# Reading a minibinder's interface with NhaX

The target is the stress response protein NhaX from Pectinidae, possibly one domain of it: MAEQTTNSLKKVLIAMDGSENAEYAFNWYIDVCHKGGNYVILCHVGDYKGLVHTPVMSLDANLVQRMISEEENRIKLLMAKFSEMLKRAMVDGKVIRATGEPGEAVVRTAKEQDVDYIVTGSRGLGTIRRTFLGSTSDYILHHSHIPVTIVQVPSDKK

The starting design is a 77-residue minibinder: QISLSPDDEKEVKELLKQLKKFLDEMGGEQLDEVRKEAEKLMGEGGLTKEEVMKRVEKILEKAIEITFKELQAQQNQ

The two are predicted to dock like this:
């Protein structure tokens, strides 16, 4: 009993960018890999960087404040969705919001949280379906010092 | 004052004026240090147009980051 409990207890980080691929990777982990007692961290990387590369240079404070508020609200709702996903799956865990470049932030968060392995989808919101990894998954694979599971969405998923 | 062509000098002065107006309109005490950076930039001489543009961009990035973090902190209350 004690041996099984100790060996089955893992801390898992799942990278969640809000895409259908990331959600598939979460469900795959729950259905295929998850063992009772594992602690699951859903990590979302969200920050203001998309806003800097938009019309912020118009120097229109009302527009910029509205864009910032809308993005923050979008992230808030997404984080709540991830919390509900953990609750519905009856999985002990938490949701973490990180900042910075997505792949780097995921690897950094995994290290800070002392995670045993990382789960990620093969691609985020990209439209290319061939064998190439998205930039985030590629970075995680090449820079993680812990095991990485890359979950690829089947091409004819129903 | 910035040592540039007359056209570039006008352009830089207008940009810095718009930046100051933008930072004032964004509001919030949290941006006071960023406003001080903008005032310092407005008073500096000897900068090229490119140097001014890079400083303005950094000031904007700080302002947006601070505003974003403030909204995040309000959600935690």
């Amino acid at each position: 009993m004690a041996e099984q409990t100790t060996n089955s207890l893992k801390k898992v980080l799942i990278a969640m960018d809000g895409s259908e691929n990331a959600e598939y990777a979460f469900n795959w982990y729950i259905d295929v890999c998850h063992k009772g007692g594992n602690y699951v961290i859903l990590c979302h990387v969200g920050d203001y960087k998309g806003l800097v590369h938009t019309p912020v240079m118009s120097l229109d404070a009302n527009l910029v404040q509205r864009m910032i508020s809308e993005e923050e609200n979008r992230i808030k709702l997404l984080m709540a969705k991830f919390s509900e996903m953990l609750k519905r799956a009856m999985v002990d865990g938490k949701v973490i919001r990180a900042t910075g470049e997505p792949g780097e932030a995921v690897v950094r968060t995994a290290k800070e949280q002392d995670v045993d392995y990382i789960v990620t989808g093969s691609r985020g919101l990209g439209t290319i379906r061939r064998t190439f990894l998205g930039s985030t998954s590629d970075y995680i694979l090449h820079h993680s010092h812990i095991p990485v599971t890359i979950v690829q969405v089947p091409s004819d998923k129903k | 004052q910035i040592s540039l062509s007359p056209d570039d000098e006008k352009e830089v002065k207008e940009l810095l004026k718009q930046l100051k107006k933008f930072l004032d309109e964004m509001g919030g005490e949290q941006l006071d240090e960023v406003r001080k950076e903008a005032e310092k930039l407005m008073g500096e001489g000897g900068l090229t147009k490119e140097e001014v543009m890079k400083r303005v961009e950094k000031i904007l990035e700080k302002a947006i980051e601070i505003t974003f973090k403030e909204l995040q902190a309000q959600q935690n209350q």

The site is a mostly helical stretch of the target from Tyr48 to Lys76, with a loop at Leu59 and Asp60, plus Arg97 and Thr99 on a nearby strand. The binder meets it with helices 1 and 3. Every structure and outcome here is computed, and no binding has been measured.

Each design is compared with the working design, the best so far. Residues belong to the binder unless assigned to the target.

## Design 1

Before tryptophan in place of Glu61 and glutamate in place of Gln75 go on the order sheet, do they hurt binding?

Result: No, they are predicted to be essentially neutral, and neither is kept. Trp61 extends the contact with target Val52 to target Tyr48 and Lys49. Glu75 gains a salt bridge to target Lys76, but trades a hydrogen bond with target Glu72 for a like-charge encounter. Gains and costs may cancel.

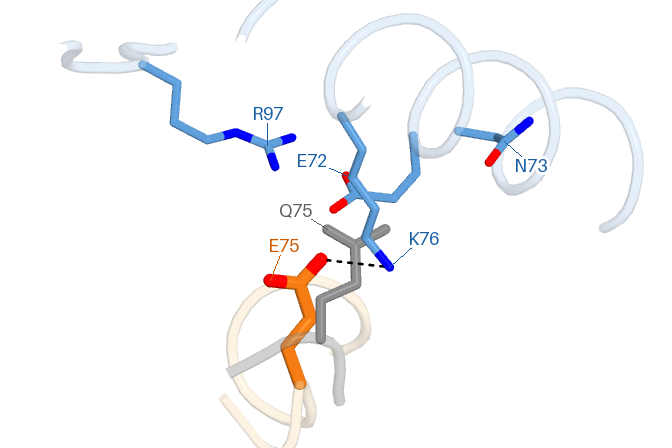
Glutamate in place of Gln75 near target Glu72 and Lys76, with the old side chain gray, the new one orange and target residues blue. Each close-up shows one of several predicted models, with close polar atoms joined by dashes; the description keeps to bonds found in a majority of the models.

## Design 2

In which direction do arginine in place of Gln18, leucine in place of Glu61 and aspartate in place of Gln75 push binding?

Result: Upward, by prediction, and this becomes the working design. Gln18 only grazed target Leu59, whereas Arg18 lies against it and hydrogen-bonds to the backbone of target Ser58. Leu61 touches target Lys49 as well as Val52. Asp75 forms a salt bridge with target Lys76, though close to the target's acidic Glu72. Any of the three could contribute.

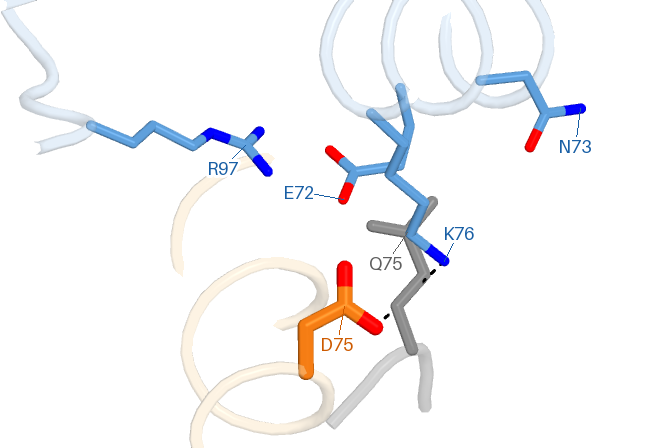
Aspartate in place of Gln75, with target Glu72 and Lys76.

## Design 3

With phenylalanine in place of both Leu61 and Ile64, and serine in place of Glu65, does the binder hold the target more or less avidly?

Result: Far less avidly, the prediction suggests, and no reliable pose emerges. In the working design, Ile64 nestles among target Tyr48, Val52, Val64 and Ile68, Leu61 shares that Val52, and Glu65 has no stable contact. Two rigid rings may overcrowd the patch.

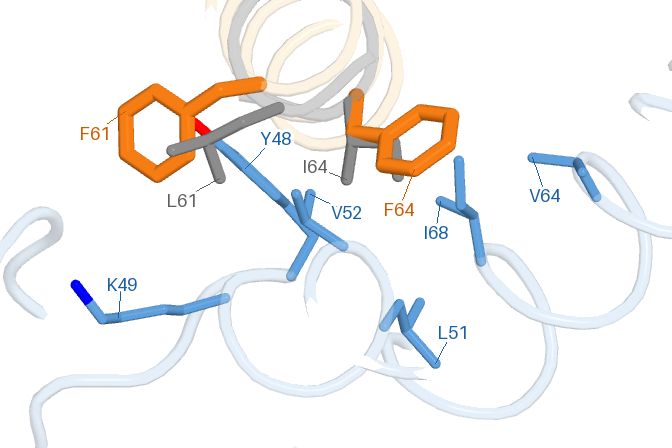
Phenylalanine in place of Ile64 and Leu61, with target Tyr48, Val52 and Ile68.

## Design 4

Is it costly to put phenylalanine in place of Arg18, isoleucine in place of Phe22 and histidine in place of Lys69?

Result: Yes, predicted binding suffers badly, and the binder cannot be placed with confidence. Phenylalanine cannot donate Arg18's side-chain hydrogen bond, and branched isoleucine may not span target Leu59, Asp60, Ala61 and Val64 as Phe22 does. Lys69 only brushes target Thr99, so helix 1 is the likelier source of trouble.

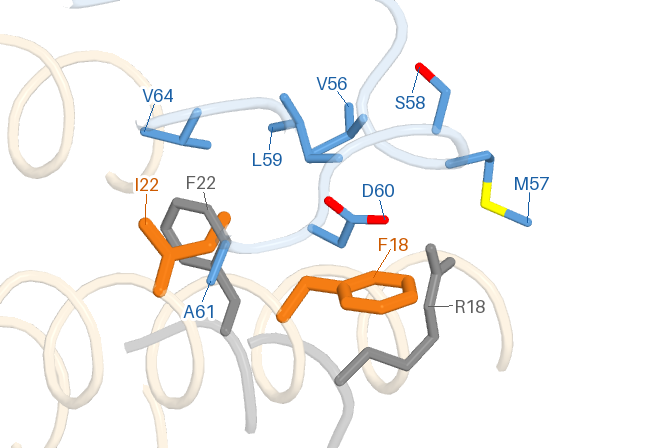
Isoleucine in place of Phe22 and phenylalanine in place of Arg18, with target Ser58, Leu59 and Val64.

## Design 5

Which way does binding move with arginine in place of Phe22, phenylalanine in place of Leu60 and glutamate in place of Asp75?

Result: Sharply downward in the prediction, with no dependable pose. Arginine brings charge to the largely nonpolar surface under Phe22, and a ring may not fit where Leu60 meets target Pro55, Val56 and Leu59. Glutamate keeps the charge that pairs with target Lys76, making it a weaker suspect.

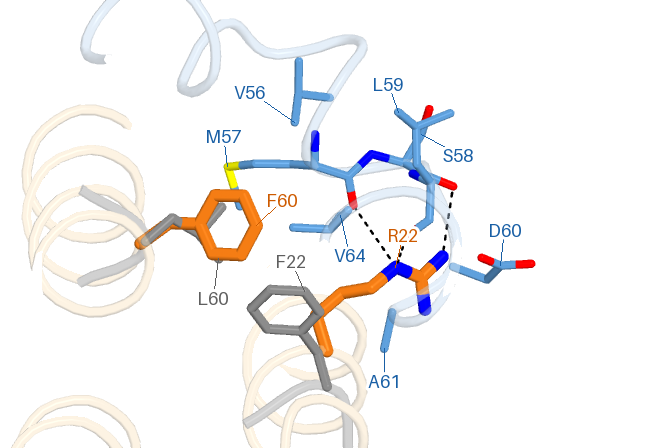
Arginine in place of Phe22 and phenylalanine in place of Leu60, with target Val56, Leu59 and Ala61.

## Design 6

Does tyrosine in place of Leu19, with glutamate in place of both Gln72 and Asp75, make the binder more or less avid?

Result: Less avid, as modelled. Tyr19 hardly reaches target Leu59, which Leu19 rested against. Glu72 swaps a hydrogen bond to the backbone of target Arg97 for one to target Thr99. Glu75 touches target Lys76 but loses the salt bridge. The losses may outweigh the new bond.

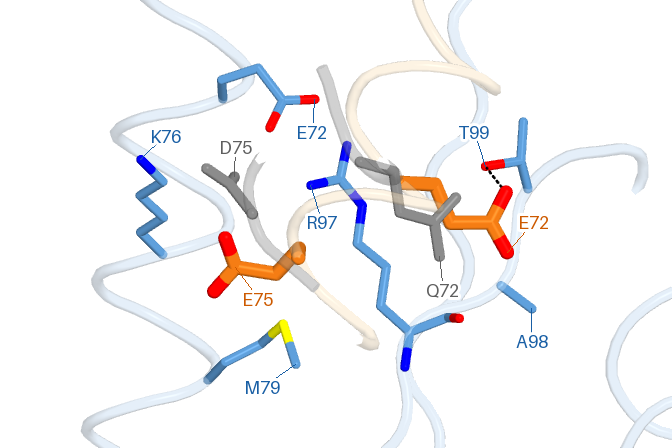
Glutamate in place of Asp75 and Gln72, with target Lys76, Arg97 and Thr99.

## Design 7

Would valine in place of Ala63 and methionine in place of Phe68 harm binding?

Result: No, they are predicted to help greatly, and both enter the working design. Met68 keeps the ring's contacts with target Tyr48, Ile68 and Glu71 and adds target Glu72, while Ile64 now reaches target Leu51. Flexible methionine may let helix 3 settle more closely. Position 63 has no lasting target contact before or after, but valine could act indirectly.

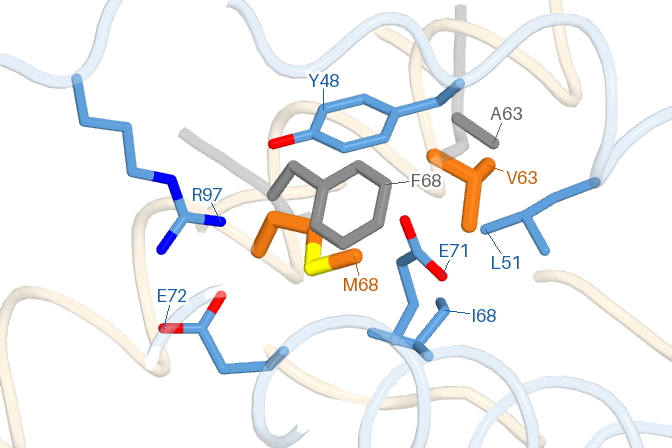
Methionine in place of Phe68 and valine in place of Ala63, with target Tyr48, Ile68 and Glu72.

## Design 8

In which direction do phenylalanine in place of Leu19 and methionine in place of Phe22 push binding?

Result: Nowhere; predicted binding stays put, as does the working design. Phe19 covers target Leu59 as leucine did. Met22 keeps target Leu59 and Ala61 but releases Asp60 and Val64, and the binder's Leu60 loses touch with target Leu59. This patch seems to tolerate some exchange of nonpolar side chains.

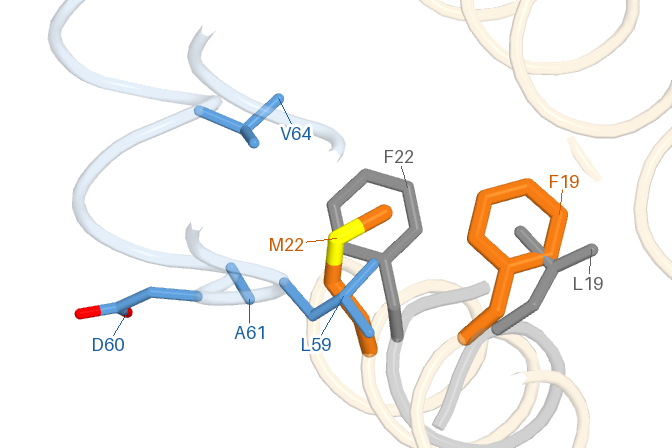
Methionine in place of Phe22 and phenylalanine in place of Leu19, with target Leu59, Ala61 and Val64.

## Design 9

After serine in place of Arg18, tyrosine in place of Leu71 and arginine in place of Gln72, is binding more or less avid?

Result: Less avid, the prediction suggests. Short Ser18 loses the hydrogen bond to target Ser58 and scarcely meets target Leu59. Tyr71 only skims the target helix where Leu71 leaned on its Glu72. Arg72 keeps contact with target Arg97 but sets two positive charges together. Each could cost something.

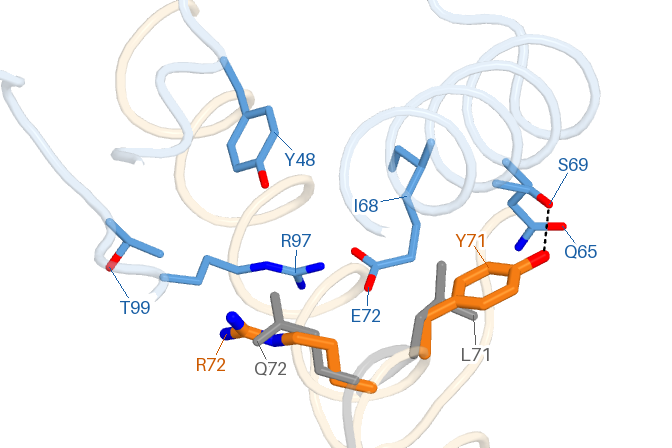
Tyrosine in place of Leu71 and arginine in place of Gln72, with target Ile68, Glu72 and Arg97.

## Design 10

Does binding suffer with tyrosine in place of both Ile64 and Gln72, and leucine in place of Glu65?

Result: Yes, severely by prediction, and the binder shifts on the target. Tyr64 leaves target Ile68 for His53, Val56 and Met67, and hydrogen-bonds to the backbone of target Tyr48. Leu65 loses target Thr99, while Tyr72 leaves target Arg97 and bonds to target Glu71. Helix 1 gives up contacts with target Leu59 and Gln65, so the rings may win new partners at the expense of the overall fit.

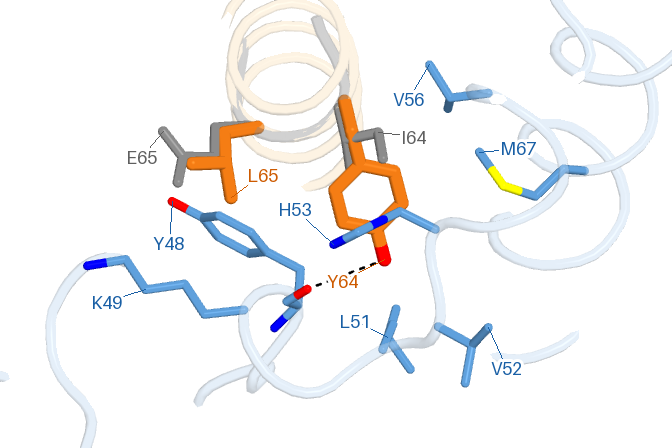
Tyrosine in place of Ile64 and leucine in place of Glu65 near target Tyr48, Leu51 and His53, with the old binder laid onto the new pose.

## Design 11

Where do glutamine in place of Phe22, phenylalanine in place of Met26 and glutamate in place of Leu60 send binding?

Result: Far downward, as computed, leaving the pose uncertain. Two polar groups replace the nonpolar side chains flanking target Leu59, probably a poor match. A ring may also disturb Met26's seat on target Ala61, Val64 and Gln65, where the backbone takes part in a hydrogen bond.

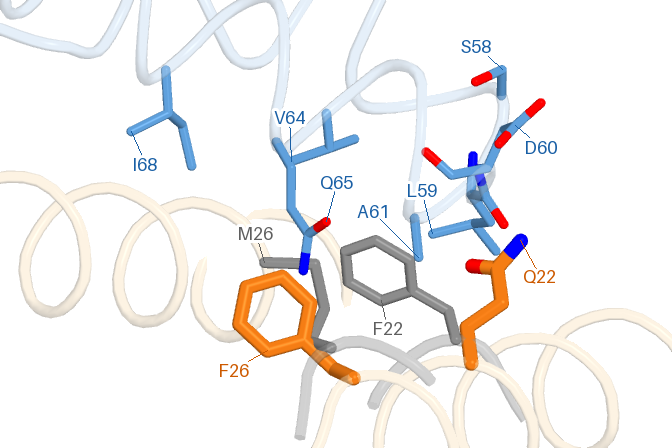
Phenylalanine in place of Met26 and glutamine in place of Phe22 near target Leu59, Val64 and Gln65, with the variant laid onto the earlier pose.

## Design 12

Is the binder more or less avid with methionine in place of Val12, asparagine in place of Asp32 and glutamate in place of Leu60?

Result: Less avid, according to the prediction. Glu60 keeps target Met57 and hydrogen-bonds to target Ser58, but gives up leucine's contacts with target Val56 and Leu59. Positions 12 and 32 stay clear of the target, so charge on this greasy patch is the likeliest, though unproven, cause.

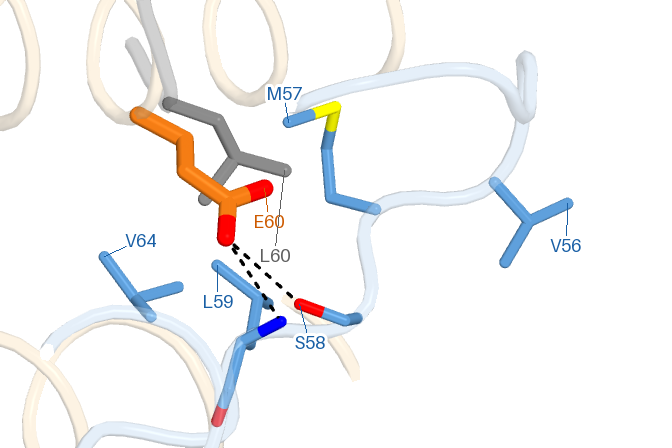
Glutamate in place of Leu60, with target Val56, Ser58 and Leu59.

## Design 13

Do proline in place of Ser3, methionine in place of Phe22 and asparagine in place of Asp24 hurt binding?

Result: No, the predicted effect is essentially neutral, and none is carried forward. Met22 retains target Leu59, Ala61 and Val64, losing only Asp60, and the other two positions make no regular target contact. Methionine again looks a fair substitute for the ring.

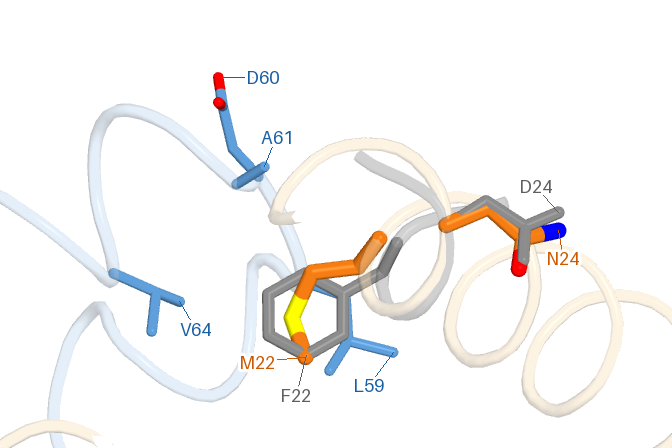
Methionine in place of Phe22 and asparagine in place of Asp24, with target Leu59, Ala61 and Val64.

## Design 14

In which direction do leucine in place of Phe22, aspartate in place of Ile64 and asparagine in place of Asp75 push binding?

Result: Steeply downward in the prediction, which finds no trustworthy pose. Aspartate would put a charge where Ile64 sits among target Tyr48, Leu51 and Ile68, and burying a charge is expensive. Asparagine also forfeits the salt bridge to target Lys76, and leucine has less reach than Phe22, so the blame may be shared.

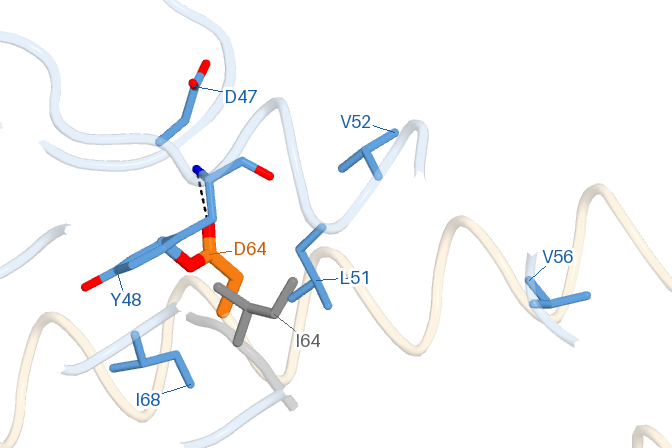
Aspartate in place of Ile64, with target Tyr48, Leu51 and Ile68.

## Design 15

With phenylalanine in place of Leu19, and methionine in place of both Phe22 and Leu60, is binding more or less avid?

Result: More avid, the prediction suggests, and all three join the working design. Phe19 and Met22 both stay on target Leu59. Met60 keeps target Val56 and trades target Met57 and Leu59 for Val52 and Pro55. The binder's Val56 and Ile64 gain target Val56 and Val52, respectively. Design 8 differs only in keeping Leu60 and is neutral, so Met60 makes the difference in this setting, perhaps through its longer, flexible reach.

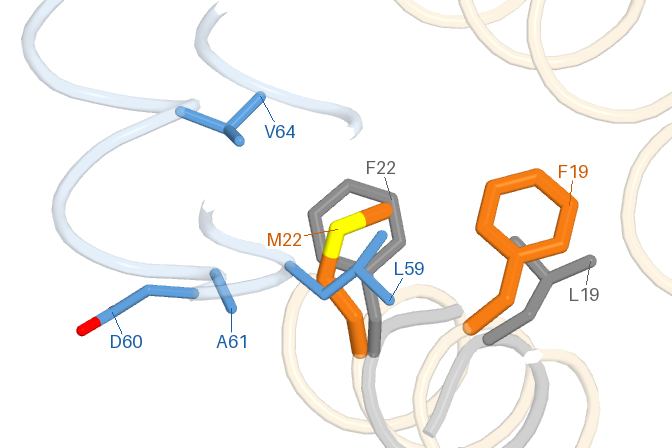
Methionine in place of Phe22 and phenylalanine in place of Leu19, with target Leu59, Asp60 and Ala61.

## Design 16

Is there a penalty for tyrosine in place of Phe19, phenylalanine in place of Glu57 and threonine in place of Leu61?

Result: Yes, a large predicted one, and the binder finds no convincing placement. Small, polar threonine probably cannot cover target Tyr48, Lys49 and Val52 as Leu61 does, and a ring may crowd Glu57's spot on that valine. Tyr19 adds a hydroxyl near target Leu59 and also appears in the weaker design 6, though never alone.

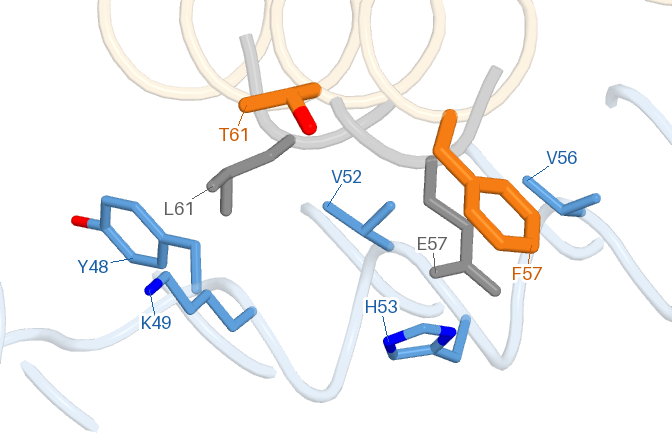
Phenylalanine in place of Glu57 and threonine in place of Leu61, with target Tyr48, Lys49 and Val52.

## Design 17

Which way do lysine in place of Glu25, aspartate in place of Glu57 and leucine in place of Met60 move binding?

Result: Downward, as modelled. Lys25 firms up a faint contact with target Ala61, and Asp57 still touches target Val52. Leu60 keeps that valine but loses target Pro55 and Val56. This fits the advantage of Met60 over leucine, although the other mutations may contribute.

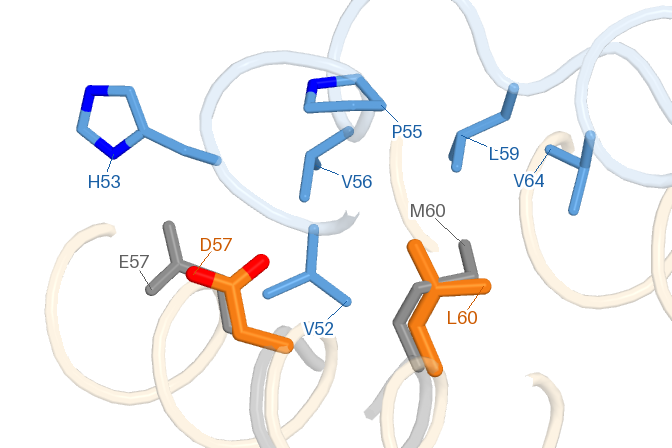
Leucine in place of Met60 and aspartate in place of Glu57, with target Val52, Pro55 and Val56.

## What this target wants

The best overall is design 15: QISLSPDDEKEVKELLKRFKKMLDEMGGEQLDEVRKEAEKLMGEGGLTKEEVMKRVEKIMLKVIEITMKELQAQDNQ

It carries the mutations of designs 2, 7 and 15, and is predicted to bind far better than the start, with a confidently modelled interface.

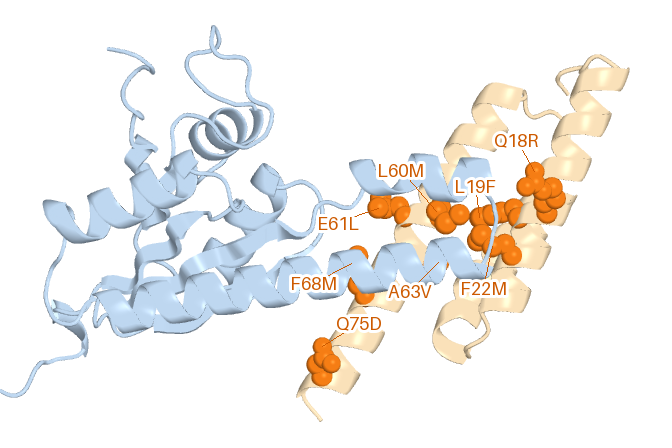
The whole final complex, with the target pale blue, the binder pale orange and side chains that differ from the start as orange spheres.

The predictions favor aliphatic side chains along helix 3: Met60, Leu61, Ile64 and Met68, over target Tyr48, Leu51, Val52, Pro55, Val56 and Ile68. On helix 1 they favor nonpolar cover for target Leu59, Ala61 and Val64, with leucine or phenylalanine at 19, phenylalanine or methionine at 22, and Met26. At the edges, the favored designs have Arg18 bonding to the backbone of target Ser58 and Asp75 pairing with target Lys76.

The predictions disfavor designs with rings at 60 or 64, charged or polar groups at 22, 60 or 64, or a positive charge facing target Arg97. Only Met60 is isolated by a direct comparison, so the other preferences are inferences from mutations made together.